The binder covers a largely helical surface of cyclic pyranopterin monophosphate synthase, where nonpolar side chains lie beside a lysine-rich loop. The starting design is a 94-residue minibinder that presents two helices to this surface. All structures and binding effects described here are computed predictions, and none has been measured.

Target sequence: MVNIGDKSSSPRRAIAQGRVLLHSADALALVQQAGRKKGDVLTVAKIAGVMGAKLTGQLIPLCHPIALDHVQVDLALNPSHQAVDIEAHTECTGKTGVEMEALTAVTLAGLTIIDMCKSVARNATLTDVRVTFKTGGKSGTYQESAE

Starting binder: HELEEEIERLEQQIRNVDELLYLIRKAKRDFEEDLREEREDGEDDDDDEGEPSEYERIFDKAFMRAVDRMYRLLENYKRQLQEELREAKREQRQ

Folding the sequences together gives this model.
Amino acid sequence: MVNIGDKSSSPRRAIAQGRVLLHSADALALVQQAGRKKGDVLTVAKIAGVMGAKLTGQLIPLCHPIALDHVQVDLALNPSHQAVDIEAHTECTGKTGVEMEALTAVTLAGLTIIDMCKSVARNATLTDVRVTFKTGGKSGTYQESAE
Amino acid sequence: HELEEEIERLEQQIRNVDELLYLIRKAKRDFEEDLREEREDGEDDDDDEGEPSEYERIFDKAFMRAVDRMYRLLENYKRQLQEELREAKREQRQ
């Protein structure tokens, strides 16, 4: 039995990743110190990313609004690259994929890191923003190749 | 029914915003408590008198401003969702 595409809804999931290169040992130290203070910049960036995912349909012209079932944004320091790594997970049940919402979440979380660090990190750069996993719908699963 | 599903989705969205509000309040509280503990203890920063650098002060101000602004944005978004929920429930009762 083939899917009846004009009315079928299915679970949809996506993961996107990105990286903020701080290019600054001072900025890295400040973000590390914020982790000890528990009210760090990573929490604000996480929330900005979650809100970005929810607002994607208002921001990206070809995206229509989606009521997301779940959004999770994780940020982690990467001291060896003087960077903050970002990963976003989005889920819904519907007729369209949720990869653009994951990409928007990564992007806004990254921009928030850049904005909060800009006095210390003169060349902070958001890079490598991409979909790394998605599943659902008739096309099946996409996963970025491992090394 | 579609209207019933919309109400359930709105209710879940409101719960999710409440979780974000909890996180931002906790981040603010923990930061303020850490600052108080540093000043009260003053011990063994190996920095004379424990004074923060100029960069640290600027970063801390940006963080607190961002926390306050995010809190207001989340409250406004929650209020919007609550209005949509009330409208949906009113429509359901017709």

Mutated positions always belong to the binder, and target residues are identified as such.

## Mutant 1

Arg9Glu/Ile24Val/Leu73Phe alters both helices. In helix 1, Arg9 grazes target Ala67 and Ile24 packs against target Ile47; in helix 2, Leu73 has no lasting contact. These mutations are predicted to improve binding, and the mutant becomes the current lead. Glu9 only brushes target Pro65, Val24 keeps the Ile47 contact, and Phe73 reaches target Met51 and Leu55. Added nonpolar packing is a plausible cause, although no mutation is tested alone.

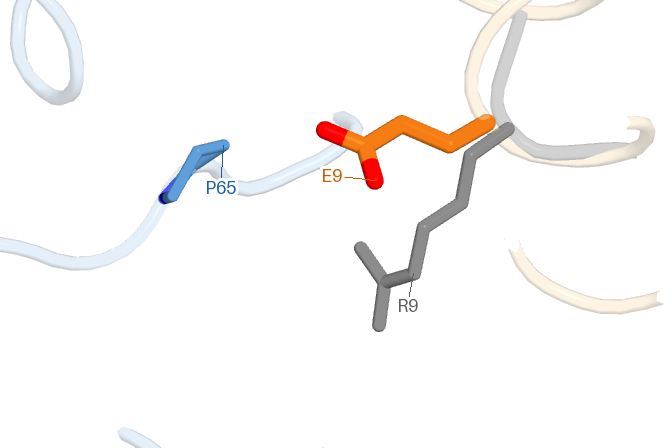
Arg9Glu near target Pro65, with the old binder laid onto the new pose and the old side chain gray, the new one orange and target residues blue. Only one of the repeated predictions is pictured each time, with dashes for its possible hydrogen bonds; some don't hold up in repeat predictions, and the text doesn't count them.

## Mutant 2

Leu20Glu/Phe73His replaces the helix 1 leucine lying against target Val50, Met51 and Lys54, along with the ring on target Met51 and Leu55. Modelled association is disfavored relative to the current lead. Glu20 forms a salt bridge with target Lys54, but both positions lose Met51, suggesting that the charge pair cannot replace nonpolar packing.

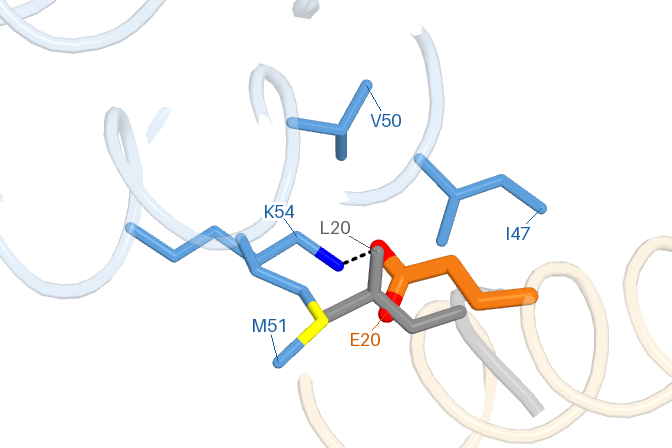
Leu20Glu with target Ile47, Val50, Met51 and Lys54.

## Mutant 3

In Glu9His/Phe63Leu, the outgoing Glu9 skims target Pro65, while Phe63 of helix 2 rests on target Gly39, Asp40 and Val44. The binder is predicted to become less sticky. His9 packs against target His64 and Pro65, and Leu63 trades target Gly39 for Val41 and Met116. Binder Phe59 loses target Cys117 and Val120, so disturbed neighboring packing may be responsible.

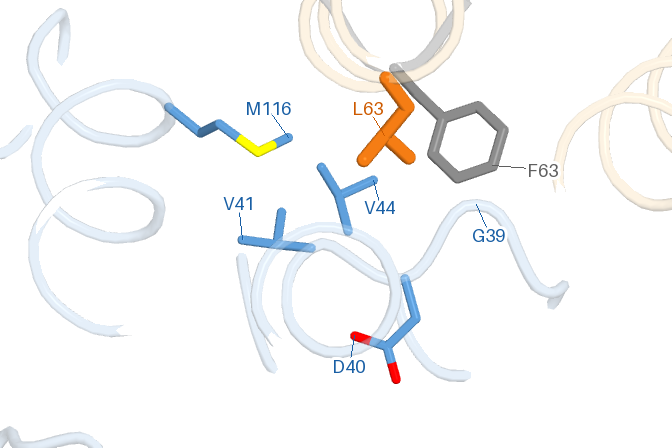
Phe63Leu with target Gly39, Asp40, Val41, Val44 and Met116.

## Mutant 4

Glu38Asp/Val67Thr changes a helix 1 acid paired with target Lys37 and a helix 2 valine at the edge of target Val44. Binding is expected to be about as strong as before, and the current lead stays. Asp38 keeps the salt bridge and Thr67 the marginal contact, probably because charge and shape, respectively, are conserved.

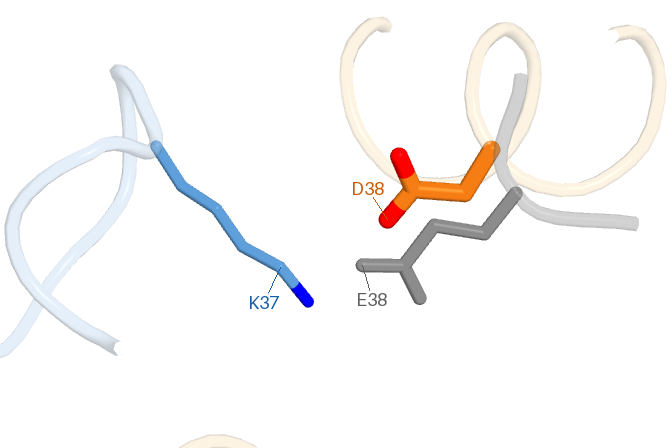
Glu38Asp with target Lys37.

## Mutant 5

Leu20Gln/Phe63Arg/Tyr77Asn removes the leucine on target Val50, Met51 and Lys54, the ring on target Gly39, Asp40 and Val44, and a helix 2 hydrogen bond to target Gln58. Computed binding is far worse than the current lead's. No reliable pose emerges, plausibly because two nonpolar anchors turn polar at once.

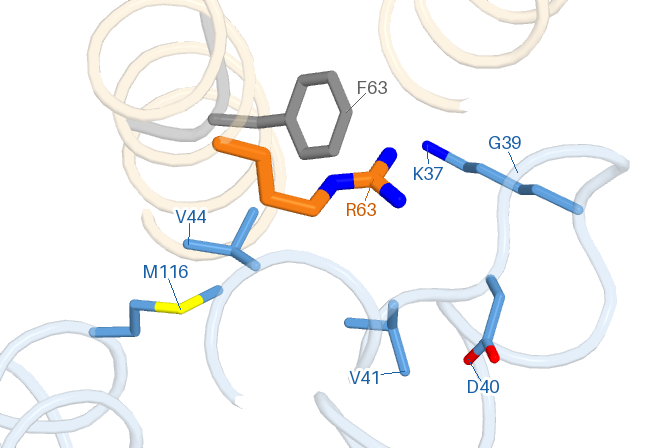
Phe63Arg with target Lys37, Gly39, Asp40, Val41, Val44 and Met116.

## Mutant 6

Phe63Tyr/Val67Tyr enlarges two helix 2 residues, one seated on target Gly39, Asp40 and Val44 and the other just reaching Val44. The modelled complex appears less stable than the current lead's. Tyr67 hydrogen-bonds to the target Gly39 backbone, binder Asp34 loses its own bond there, and Tyr63 leaves Gly39 and Val44 for target Val41 and Met116. The added bulk may displace existing contacts.

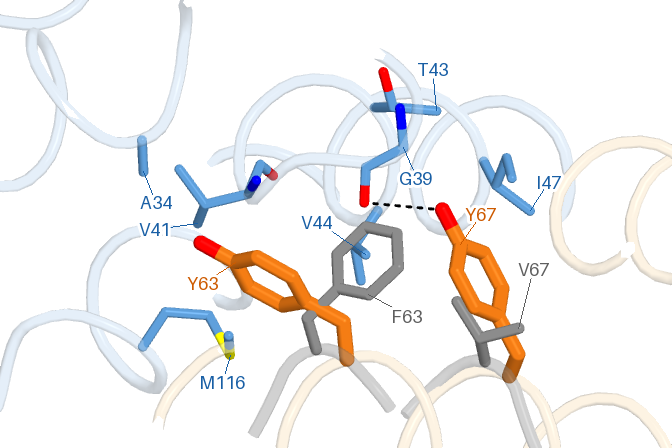
Phe63Tyr/Val67Tyr with target Gly39, Val41, Val44 and Met116.

## Mutant 7

Leu20Phe/Phe31Lys alters helix 1, where Leu20 meets target Val50, Met51 and Lys54, and Phe31 lies on target Gly39. The pair is predicted to impair binding. Phe20 keeps the leucine's partners, and Lys31 adds a hydrogen bond to the Gly39 backbone. However, binder Asn16 loses its packing on target Lys54 and binder Phe73 loses target Met51, perhaps crowded by the new ring.

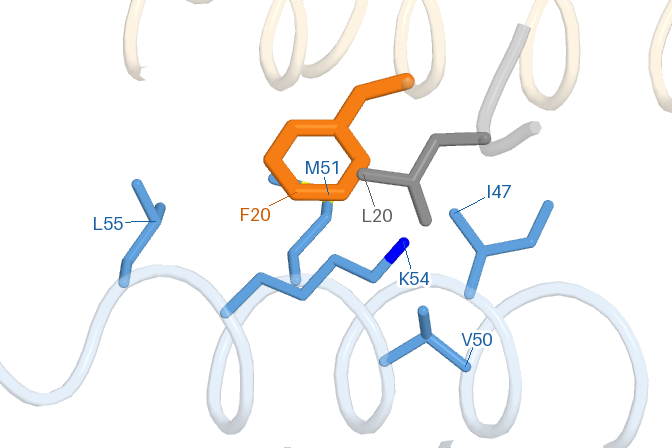
Leu20Phe with target Ile47, Val50, Met51, Lys54 and Leu55.

## Mutant 8

Asn16Met/Leu20Phe/Phe31Leu repeats the mutation at the leucine on target Val50, Met51 and Lys54, and changes helix 1 residues touching target Lys54 and Gly39, respectively. Predicted association is less favorable than for the current lead. The pose shifts: Met16 retains target Lys54, Phe20 trades it for target Ile47, and Leu31 loses steady contact. A poorly fitting ring at position 20 is again a possible explanation.

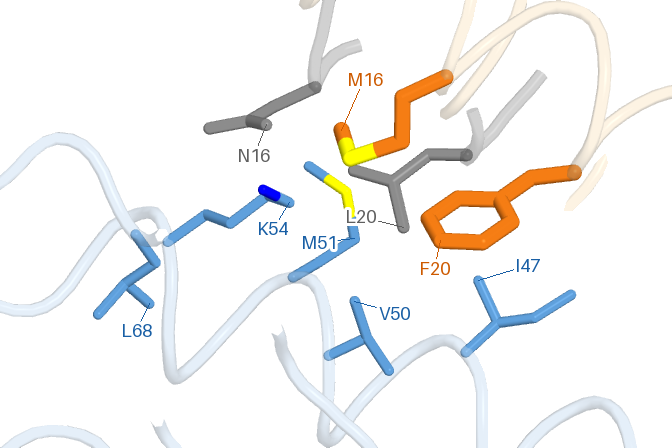
Asn16Met/Leu20Phe with target Ile47, Val50, Met51, Lys54 and Leu68.

## Mutant 9

In Gln12Tyr/Phe31His, the outgoing helix 1 residues pack against target Ala67 and Gly39, respectively. The binder is predicted to become stickier, and this mutant is the new current lead. Tyr12 packs on target Ile66 and Ala67 and hydrogen-bonds to the backbone of target Ile66 and Leu68, while His31 bonds to the target Gly39 backbone. Polar rings seem suited to these exposed loops. Lys31 makes the same bond in mutant 7, so that bond alone does not ensure a gain.

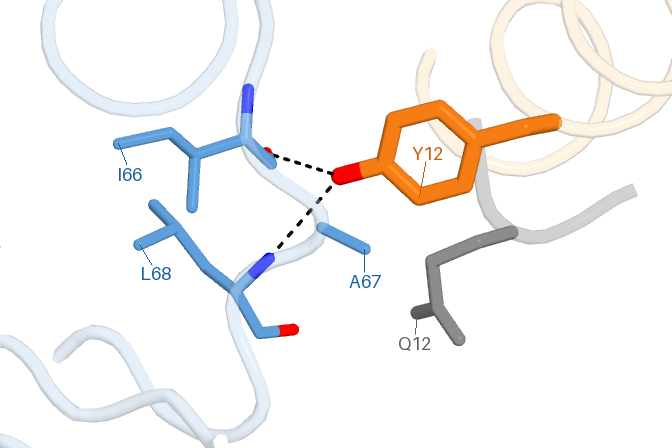
Gln12Tyr with target Ile66, Ala67 and Leu68.

## Mutant 10

Glu19His/Val67Phe replaces a helix 1 acid paired with target Lys54 and the valine grazing target Val44. The expected effect is much weaker binding. His19 loses the salt bridge, and although Phe67 packs on Val44, binder His31 and Asp34 lose backbone bonds to target Gly39 and Lys38. As in mutant 6, a ring at position 67 may interfere with gripping this loop.

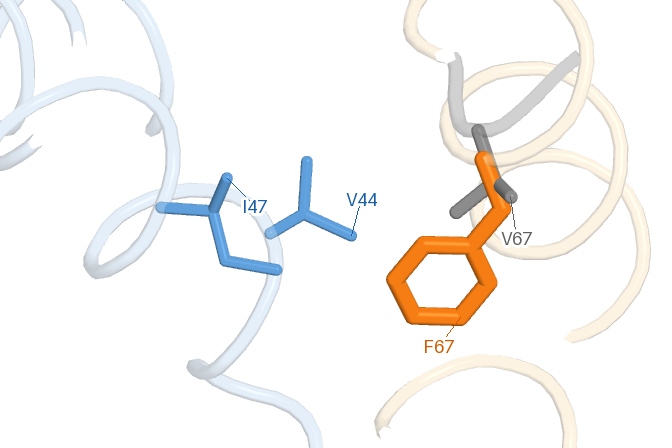
Val67Phe with target Val44 and Ile47.

## Mutant 11

Gln13Ser/Asn16Tyr changes two helix 1 amides: Gln13 brushes target Gln58, and Asn16 packs against and hydrogen-bonds to target Lys54. Computed binding falls far below the current lead's. The binder cannot be placed reliably, so no new contacts explain the result, though tyrosine may be too large beside Lys54.

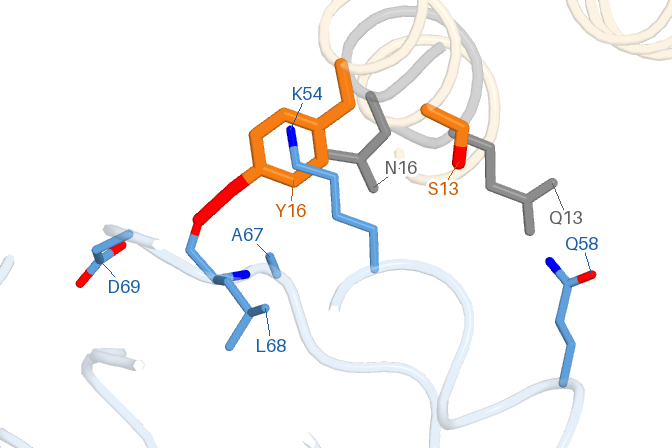
Gln13Ser/Asn16Tyr with target Lys54, Gln58, Ala67, Leu68 and Asp69.

## Mutant 12

Leu20Arg/Ala66Gln replaces the leucine on target Val50, Met51 and Lys54 and a helix 2 alanine in slight contact with target Val44. The predicted complex appears far less stable than the current lead's, with no dependable pose. Arginine would put positive charge on a nonpolar patch next to a lysine, and glutamine may crowd Val44.

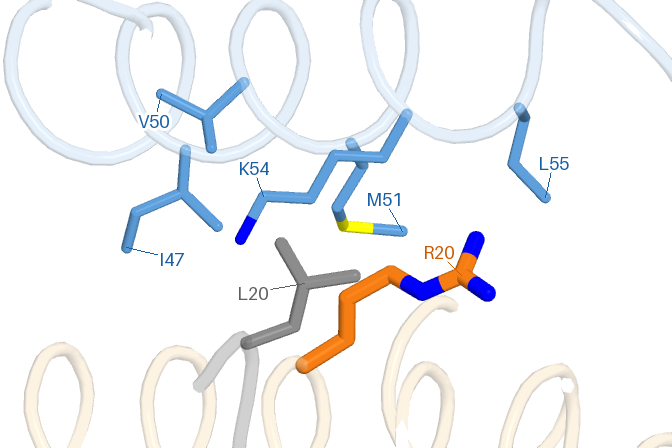
Leu20Arg with target Ile47, Val50, Met51, Lys54 and Leu55.

## Mutant 13

Tyr12Ile/Ala66Gly removes the ring bonded to the backbone of target Ile66 and Leu68, and the methyl group near target Val44. These mutations are predicted to impair binding. Ile12 packs on target Pro65, Ile66 and Ala67 but cannot supply the hydrogen bonds, and Gly66 makes no lasting contact. The missing bonds may matter, and glycine may also loosen helix 2.

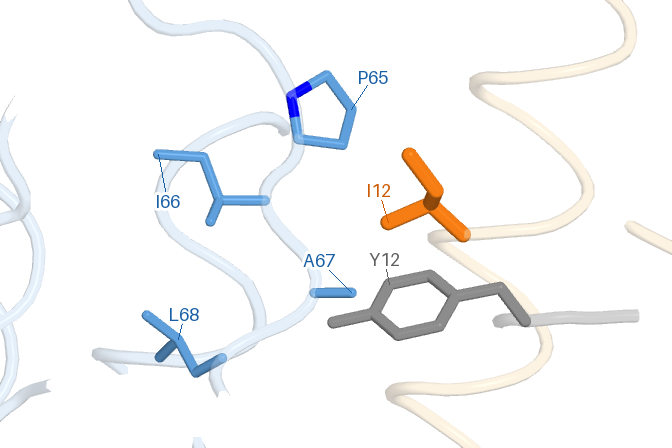
Tyr12Ile with target Pro65, Ile66, Ala67 and Leu68.

## Mutant 14

Glu56Gln/Ile58Tyr alters helix 2 residues that lightly touch target Gln33 and Ser119, respectively. Modelled association is favored over the current lead, which this mutant replaces. Gln56 packs against target Arg36, while Tyr58 packs on target Ser119 and hydrogen-bonds to the target Met116 backbone. Binder Glu38 and Asp60 switch their salt bridges from target Lys37 to Arg36, and binder Glu33 pairs with target Lys38. Either the new backbone bond or the rearranged charge pairs could underlie the gain.

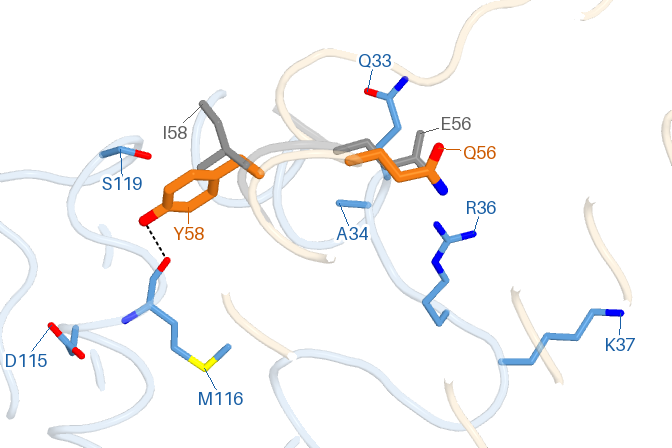
Glu56Gln/Ile58Tyr with target Gln33, Arg36, Lys37, Met116 and Ser119.

## Mutant 15

Gln13Met/Glu51Ile/Pro52Glu replaces a glutamine now hydrogen-bonded to target Gln58 and two binder loop residues without steady contacts. Predicted stickiness declines. Met13 packs on target Gln58 and Pro65 without the bond, Ile51 stays clear of the target, and Glu52 grazes target Gln33. Binder Glu38 and Asp60 pair with target Lys37 again, and binder Gln56 leaves target Arg36. The lost bond or an altered binder loop may be responsible.

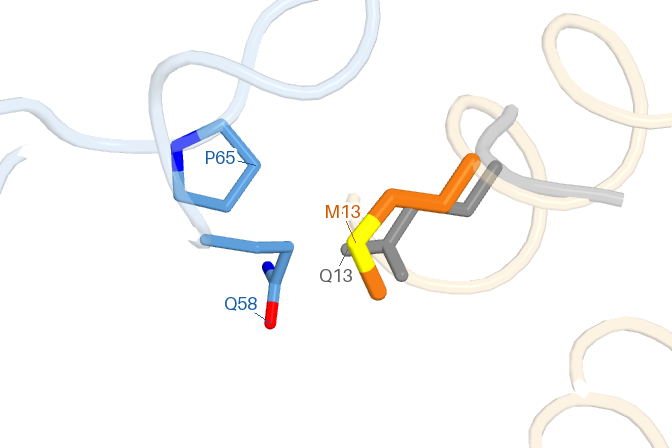
Gln13Met with target Gln58 and Pro65.

## Final design

The best design is mutant 14, which carries Arg9Glu/Gln12Tyr/Ile24Val/Phe31His/Glu56Gln/Ile58Tyr/Leu73Phe. It is predicted to bind far better than the starting binder, through a confidently modelled interface.

Final binder: HELEEEIEELEYQIRNVDELLYLVRKAKRDHEEDLREEREDGEDDDDDEGEPSEYQRYFDKAFMRAVDRMYRFLENYKRQLQEELREAKREQRQ

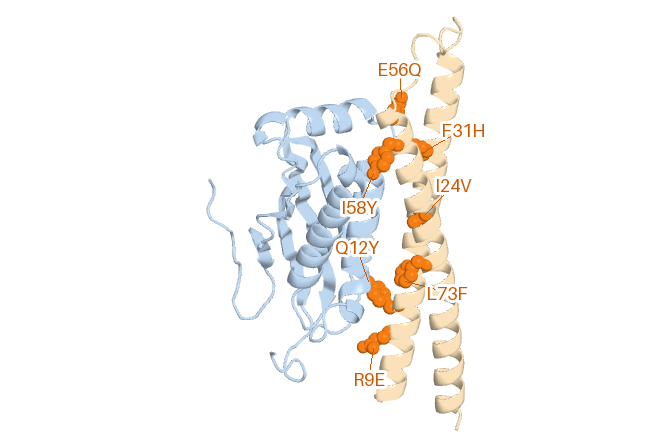
The final complex, with the target pale blue, the binder pale orange and side chains that differ from the start as orange spheres.

Because mutations always come in groups, the preferences at single positions are inferences. The predictions favor a nonpolar center: binder Leu20, Leu23 and Met70 over target Ile47, Val50 and Met51, binder Phe63 and Ala66 on target Val44, and binder Phe59 on target Val31, Ala34 and Cys117.

Around this center, they favor polar rings that reach the target backbone: binder Tyr12 at target Ile66 and Leu68, binder His31 at target Gly39, and binder Tyr58 at target Met116. Binder Gln13 and Asn16 supply amides for target Gln58 and Lys54. Acids suit binder positions 19, 33, 38 and 60, facing target Lys54, Lys38 and Arg36, while binder Asp34 holds the backbone of that lysine-rich loop.

The predictions disfavor polar, charged or aromatic replacements for binder Leu20, every tested replacement for binder Phe63, rings at binder position 67, and trading the peripheral hydrogen bonds for packing alone.